# A nanobody against the helical face of a secreted protein

One arginine stood out on our target, a secreted protein. In the starting model, it hydrogen-bonded along the backbone of a nanobody's CDR3 loop and paired with one of the loop's aspartates. Everything I will say about binding comes from computed structures and predicted outcomes, with nothing measured.

Here was the target: MRIIMKKSIKVLLLAGLLGFSSTSFALSESEAEDLADLTAVFVYLKNDCGYQDLPDAQIRKALVFFAQQNRWDLSNYSNYNMKSLGEDSYRDLSGIAIANDKKCKSLARDSLSLLAYVK

Here was the starting nanobody: QGQLVESGGGLVQPGGSLRLSCADAGSDFGVYIMAWYRQAPGKERELVARITSAGSTNYADFVKGRFTISRDNAKSTLYLQMNSLKPEDTAMYYCARDDLFTLDDELYWGQGTRVTVSA

Structure prediction before any mutation:
Amino acid sequence: MRIIMKKSIKVLLLAGLLGFSSTSFALSESEAEDLADLTAVFVYLKNDCGYQDLPDAQIRKALVFFAQQNRWDLSNYSNYNMKSLGEDSYRDLSGIAIANDKKCKSLARDSLSLLAYVK
Amino acid sequence: QGQLVESGGGLVQPGGSLRLSCADAGSDFGVYIMAWYRQAPGKERELVARITSAGSTNYADFVKGRFTISRDNAKSTLYLQMNSLKPEDTAMYYCARDDLFTLDDELYWGQGTRVTVSA
């Protein structure tokens, strides 16, 4: 997991654990990148790990829940090209030279529990 | 952003075949889950088939065995081979891109192509 997306995944998890406010009234670039990285993890699970039946609506709710738990302000979300950030993150994740079964297991272990907090 | 353009619909007798195509002129086609939906008059759109970027497929129960979804990522094109067509297959057929990379709850849809199966 850390090896797969060590910068992006590590930052997402550590930011959530620290609970530190970014002190902005709006989403920062690093927060937008972290959100895009988490989105790309779910896309990878659906595309490459056999989780294609995960409901997109539940995933979106989980992403919003994650942002709320980190006290991120999504009011300027539309100012970022989140589609491009997510596509880039997905390509980076796909390009990591680790056996896919190990990659899938690590990503599922670290992210699927987030879906349990939303319905 | 990218447009989805369906083609290949038409009038066909029961038992006949059609091949639908969907060209995606825009985005990084290879990262998206792609799908075919259909809408018969007076009914809601329903999933026909889905294919992941890695080629894993899912079919609605009513079309399994008669239809085959496929994709050519190099040509950014999605296909639906429809065999053994029945009058109940009469509908507008839509190509859809499952865009999870944004928090917007909208699928990208094509304009549709009409399939009419009648004696």

That arginine was target R60. I will always label the target's residues, so any others belong to the binder.

## CDR3 and its neighbouring loops

Round 1 tried A54->T/D98->H, which lost to the starting design on predicted affinity. A54 had only grazed target N47 and D48, and D98 had sat near the like-charged target D56. Removing that repulsion sounded helpful, but the variant could not be placed reliably, and the old contacts did not explain the loss.

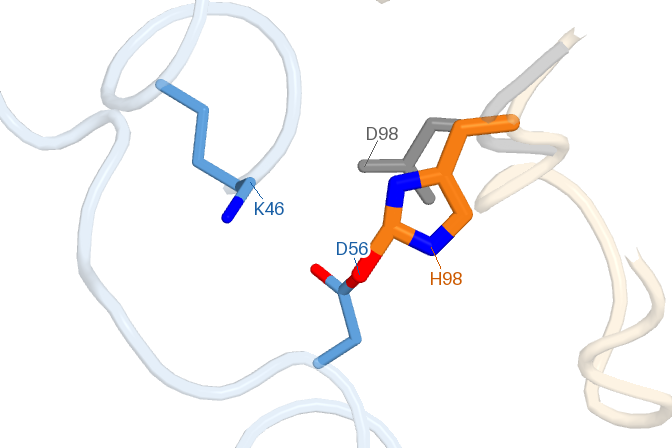
D98->H beside target K46 and D56, with the old side chain gray, the new one orange and the target's residues blue. Dashes in these pictures mark polar contacts in a single prediction; a bond that most other predictions lack is treated as absent in the text.

With V31->F/D98->Y in round 2, the target was predicted to be engaged worse than by the starting design. V31 had rested against target Y90, its backbone hydrogen-bonded to target N47. Two new rings may have been hard to accommodate, though no trustworthy structure emerged.

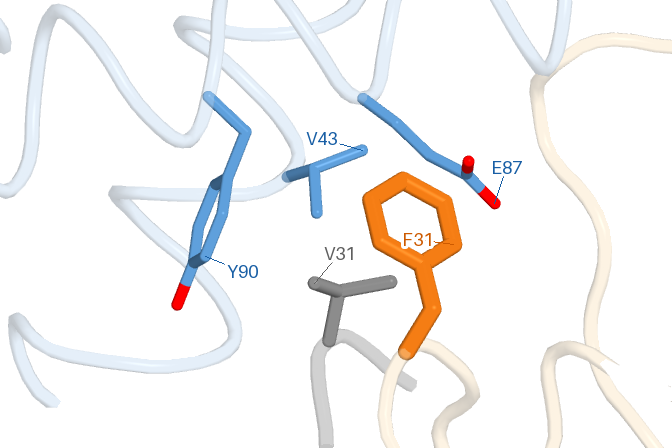
V31->F near target V43, E87 and Y90.

Round 3 made D99->E/L103->F, and the prediction was that binding would be compromised. D99 had formed a salt bridge with target K83 and a backbone hydrogen bond with target R60. L103 had nestled among target R60, L63, V64 and Y77. With the new arrangement uncertain, neither substitution could be blamed alone.

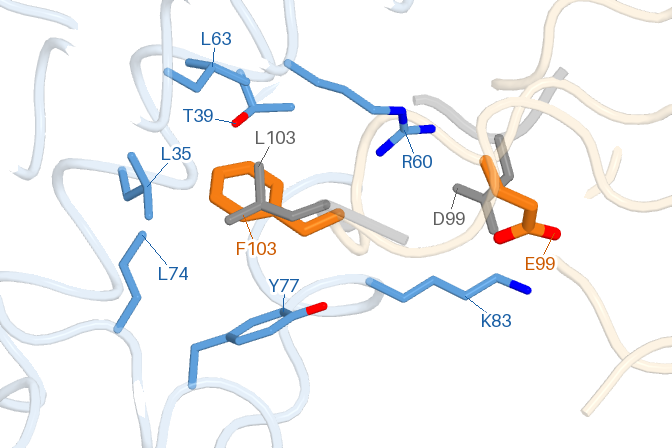
L103->F and D99->E with target R60, L63, Y77 and K83.

In round 4, Y32->F/S53->D lost on computed affinity and had no dependable placement. Y32 had hydrogen-bonded to target E87, and S53 to target N47 and Y90. Both hydroxyls went, and a negative charge arrived near target D48, any of which could have mattered.

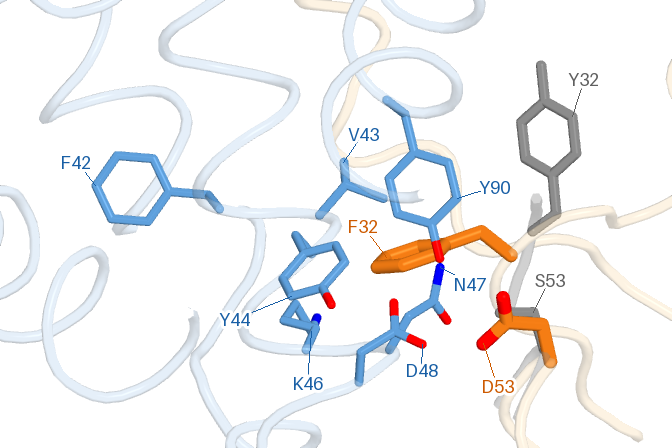
Y32->F and S53->D, laid onto the earlier design's pose, with target N47, D48 and Y90.

With D99->S/F101->I in round 5, modelled engagement was far worse than at the start. F101 had lain among target V43, K83, G86, E87 and Y90. The new contacts were unresolved, but isoleucine probably covered that surface less well than a flat ring, and serine could not form the salt bridge to target K83.

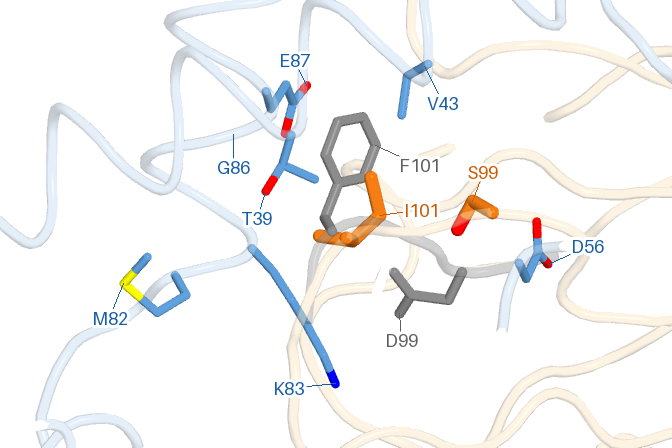
F101->I and D99->S among target V43, K83, G86 and E87.

## The two flanks of the site

Round 6 brought R50->N/T52->G, expected to compromise binding severely. T52 had leaned on target N47, whereas R50 had no consistent partner. Glycine removed the contacting side chain and may have loosened CDR2, but the model was too uncertain to confirm that.

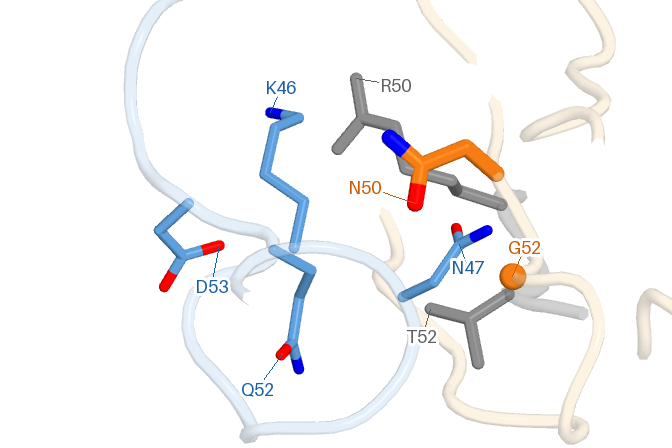
T52->G and R50->N near target K46, N47, Q52 and D53.

Round 7's I33->E/L103->Q lost on predicted affinity to the starting design, still the best design so far. I33 had touched target K46, and L103 the largely nonpolar patch around target L63. No clear pose emerged, but polar replacements plausibly made poorer packing partners, even with a lysine available to the glutamate.

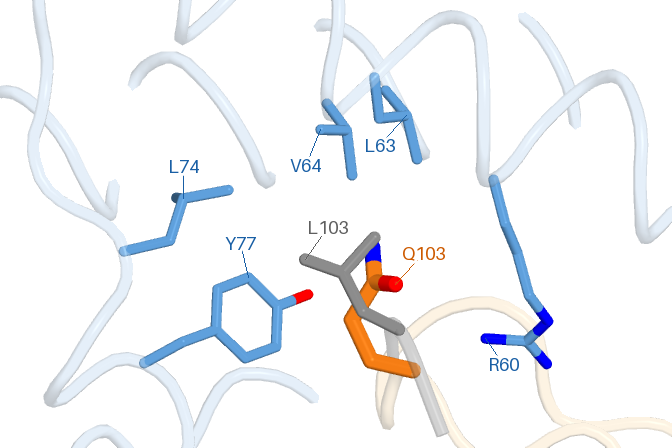
L103->Q beside target R60, L63, V64 and Y77.

## The centre of CDR3

With S56->R/F101->N in round 8, predicted engagement was far worse, with no settled binding mode. S56 had merely brushed target Q52, so I suspected the missing ring, since a small amide offered little surface to target V43 and Y90. The pairing left that unproven.

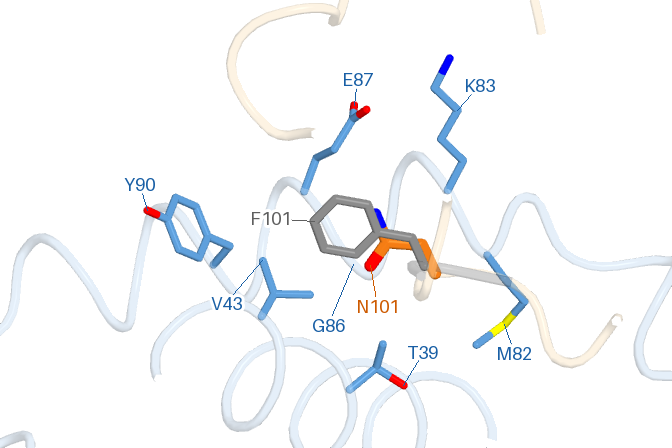
F101->N among target V43, K83, G86 and Y90.

Round 9 made S53->A/F101->Y, and binding was predicted to improve. Y101 kept the same target neighbours as phenylalanine. A53 gave up serine's side-chain hydrogen bonds but packed against target N47 and kept its backbone bond there. Meanwhile, V31 gained contact with target E87, and Y32 left target K83. Neither substitution could take sole credit, and both were carried forward.

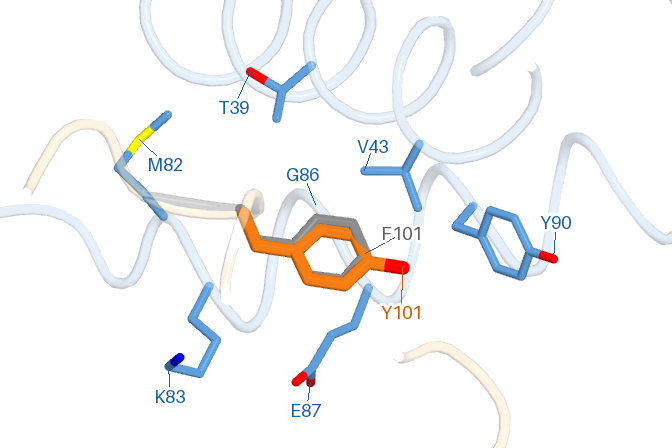
F101->Y among target V43, K83, G86 and Y90.

Against this new best design, round 10's I33->W/L100->D lost heavily on predicted affinity. I33 had contacted target K46 and N47, and L100 target V43, D56, I59 and R60. Lacking a reliable structure, I could only infer that tryptophan crowded its site or that target D56 repelled the aspartate.

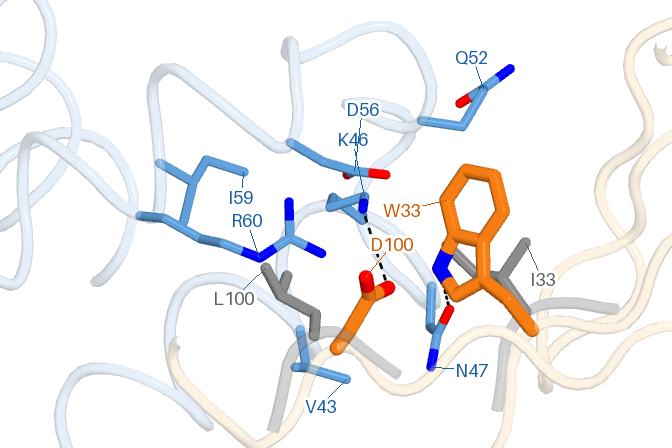
L100->D and I33->W with target K46, N47, D56 and R60.

With D98->P/D99->N in round 11, the target was expected to be engaged far worse than by the best design so far. Asparagine lacked the charge that had paired with target K83, and proline may have distorted the loop beside target D56. The resulting geometry remained unclear.

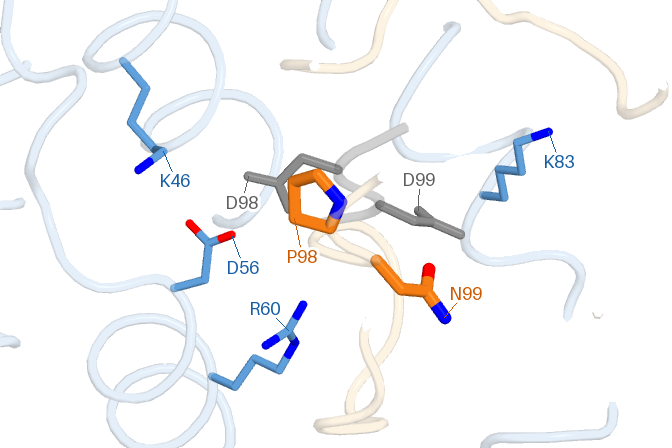
D99->N and D98->P near target D56, R60 and K83.

Round 12 tried D98->Y/Y101->F, which was predicted to compromise binding. Y98 replaced a like-charge encounter with packing against target D56, and F101 kept the ring's neighbours. However, L100 traded target I59 and R60 for target K46, and V31 lost target E87. Those shifts or the missing hydroxyl might have been responsible.

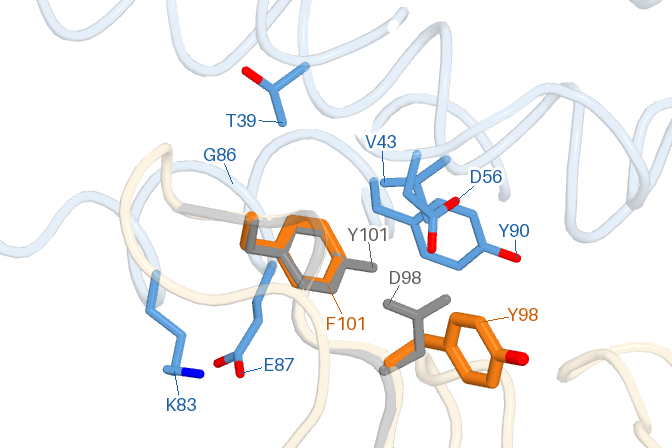
Y101->F and D98->Y with target V43, D56, E87 and Y90.

In round 13, A53->N/Y101->S lost by a wide margin on computed affinity and could not be positioned with confidence. Asparagine added bulk where alanine had met target N47, and serine removed the ring beside target V43 and Y90. Once again, a large loss accompanied a nonaromatic residue at 101.

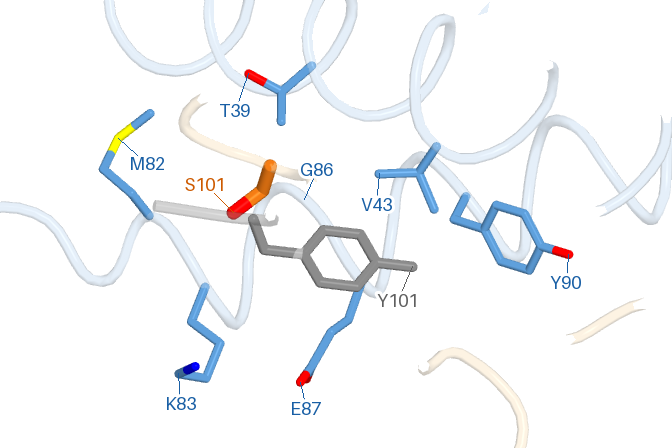
Y101->S, laid onto the earlier design's pose, among target V43, K83, G86 and Y90.

## Around the target's arginines

With D28->Y/L100->V in round 14, modelled engagement was far worse. D28 had formed a salt bridge with target R91, which tyrosine could not reproduce, and the shorter valine may have fallen short of target V43 and I59. There was no credible pose to check either idea.

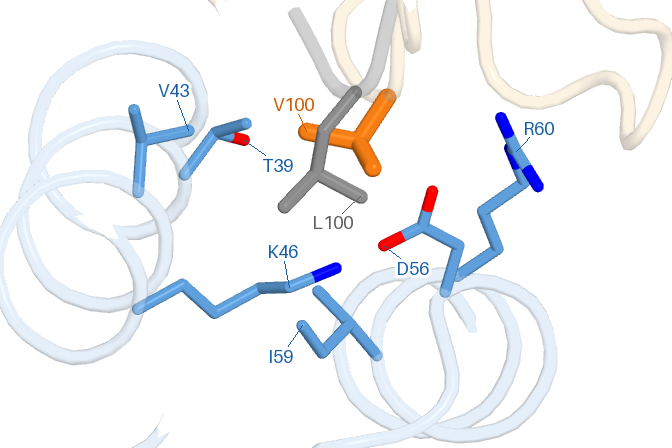
L100->V near target V43, D56, I59 and R60.

Round 15 made D99->E/D105->M, and binding was expected to improve greatly. M105 exchanged a salt bridge to target R60 for packing against target D56, I59 and R60. E99 kept the salt bridge to target K83. Positions 99 and 102 lost their backbone bonds to target R60, while L100 moved from target I59 and R60 to target K46.

So the arginine's surroundings seemed to suit a flexible nonpolar side chain. D99->E had also appeared in round 3's loss, which pointed toward methionine without isolating it. Both substitutions were kept.

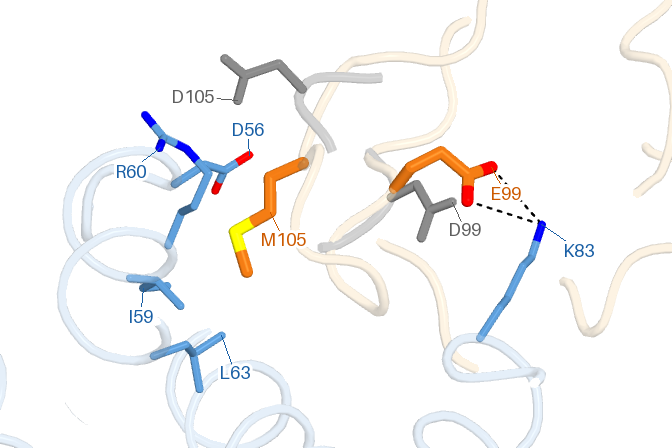
D105->M and D99->E with target D56, I59, R60 and K83.

Against that design, round 16's D28->E/A54->L lost badly on predicted affinity. E28 kept the salt bridge to target R91 but pressed against the like-charged target E87, and L54 touched target D48 as alanine had. I33 gained contact with target N47, while V31 lost its backbone bond to that residue. The lost bond or the crowded acids may have been costly.

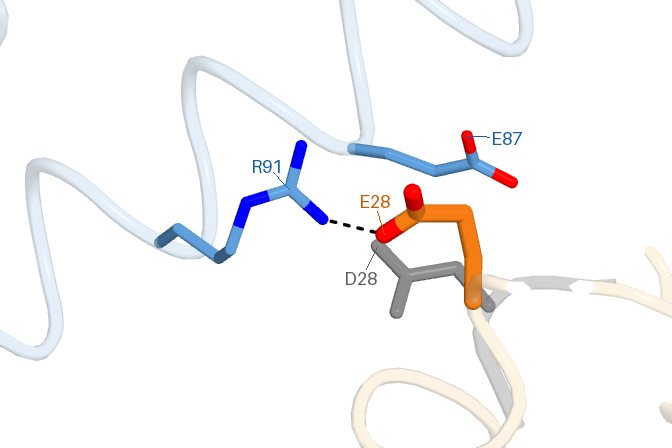
D28->E beside target E87 and R91.

With D28->N/V31->I/D98->E in round 17, the target was predicted to be engaged better than by the best design so far. N28 gave up the salt bridge but hydrogen-bonded to both target E87 and R91, plausibly relieving repulsion. I31 retained valine's contacts, E98 stayed near target D56, and L100 lost target V43. All three substitutions were kept, their separate contributions unknown.

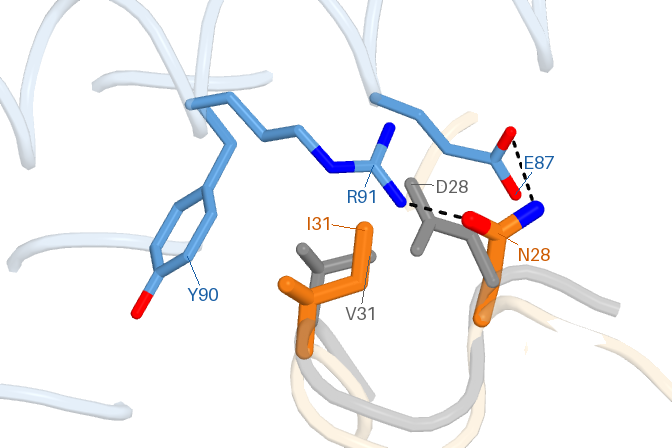
V31->I and D28->N with target E87, Y90 and R91.

## The whole interface

The best design overall carried D28->N/V31->I/S53->A/D98->E/D99->E/F101->Y/D105->M. It had a confidently modelled interface and was predicted to bind far better than the start.

Its sequence was: QGQLVESGGGLVQPGGSLRLSCADAGSNFGIYIMAWYRQAPGKERELVARITAAGSTNYADFVKGRFTISRDNAKSTLYLQMNSLKPEDTAMYYCAREELYTLDMELYWGQGTRVTVSA

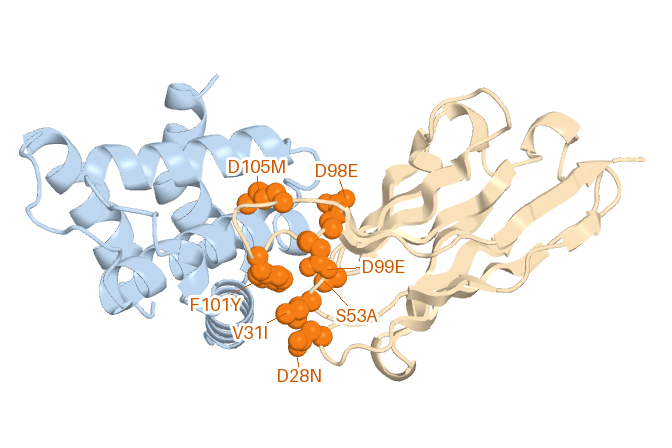
The final complex, with the target pale blue, the binder pale orange and side chains that differ from the start as orange spheres.

What did this target want? Substitutions always came together, so these lessons were inferences. At the centre, the predictions favored an aromatic ring at 101, tyrosine in the best design, against target V43, G86 and Y90, and an acid at 99 for target K83. Around these they favored nonpolar packing: leucine at 100, leucine at 103 by target L63 and Y77, and methionine at 105 along target I59 and R60.

In the other loops, they favored a neutral amide at 28 between the opposite charges of target E87 and R91, and aliphatic residues at 31 and 53 with backbones bonded to target N47. Y32, I33 and T52 stayed on target E87, K46 and N47, respectively.

The predictions disfavored variants that removed the ring at 101, neutralized 99, shortened or charged 100, or put large rings at 31, 33 or 103. And although an acid at 98 looked awkward beside target D56, no variant that removed it came out ahead.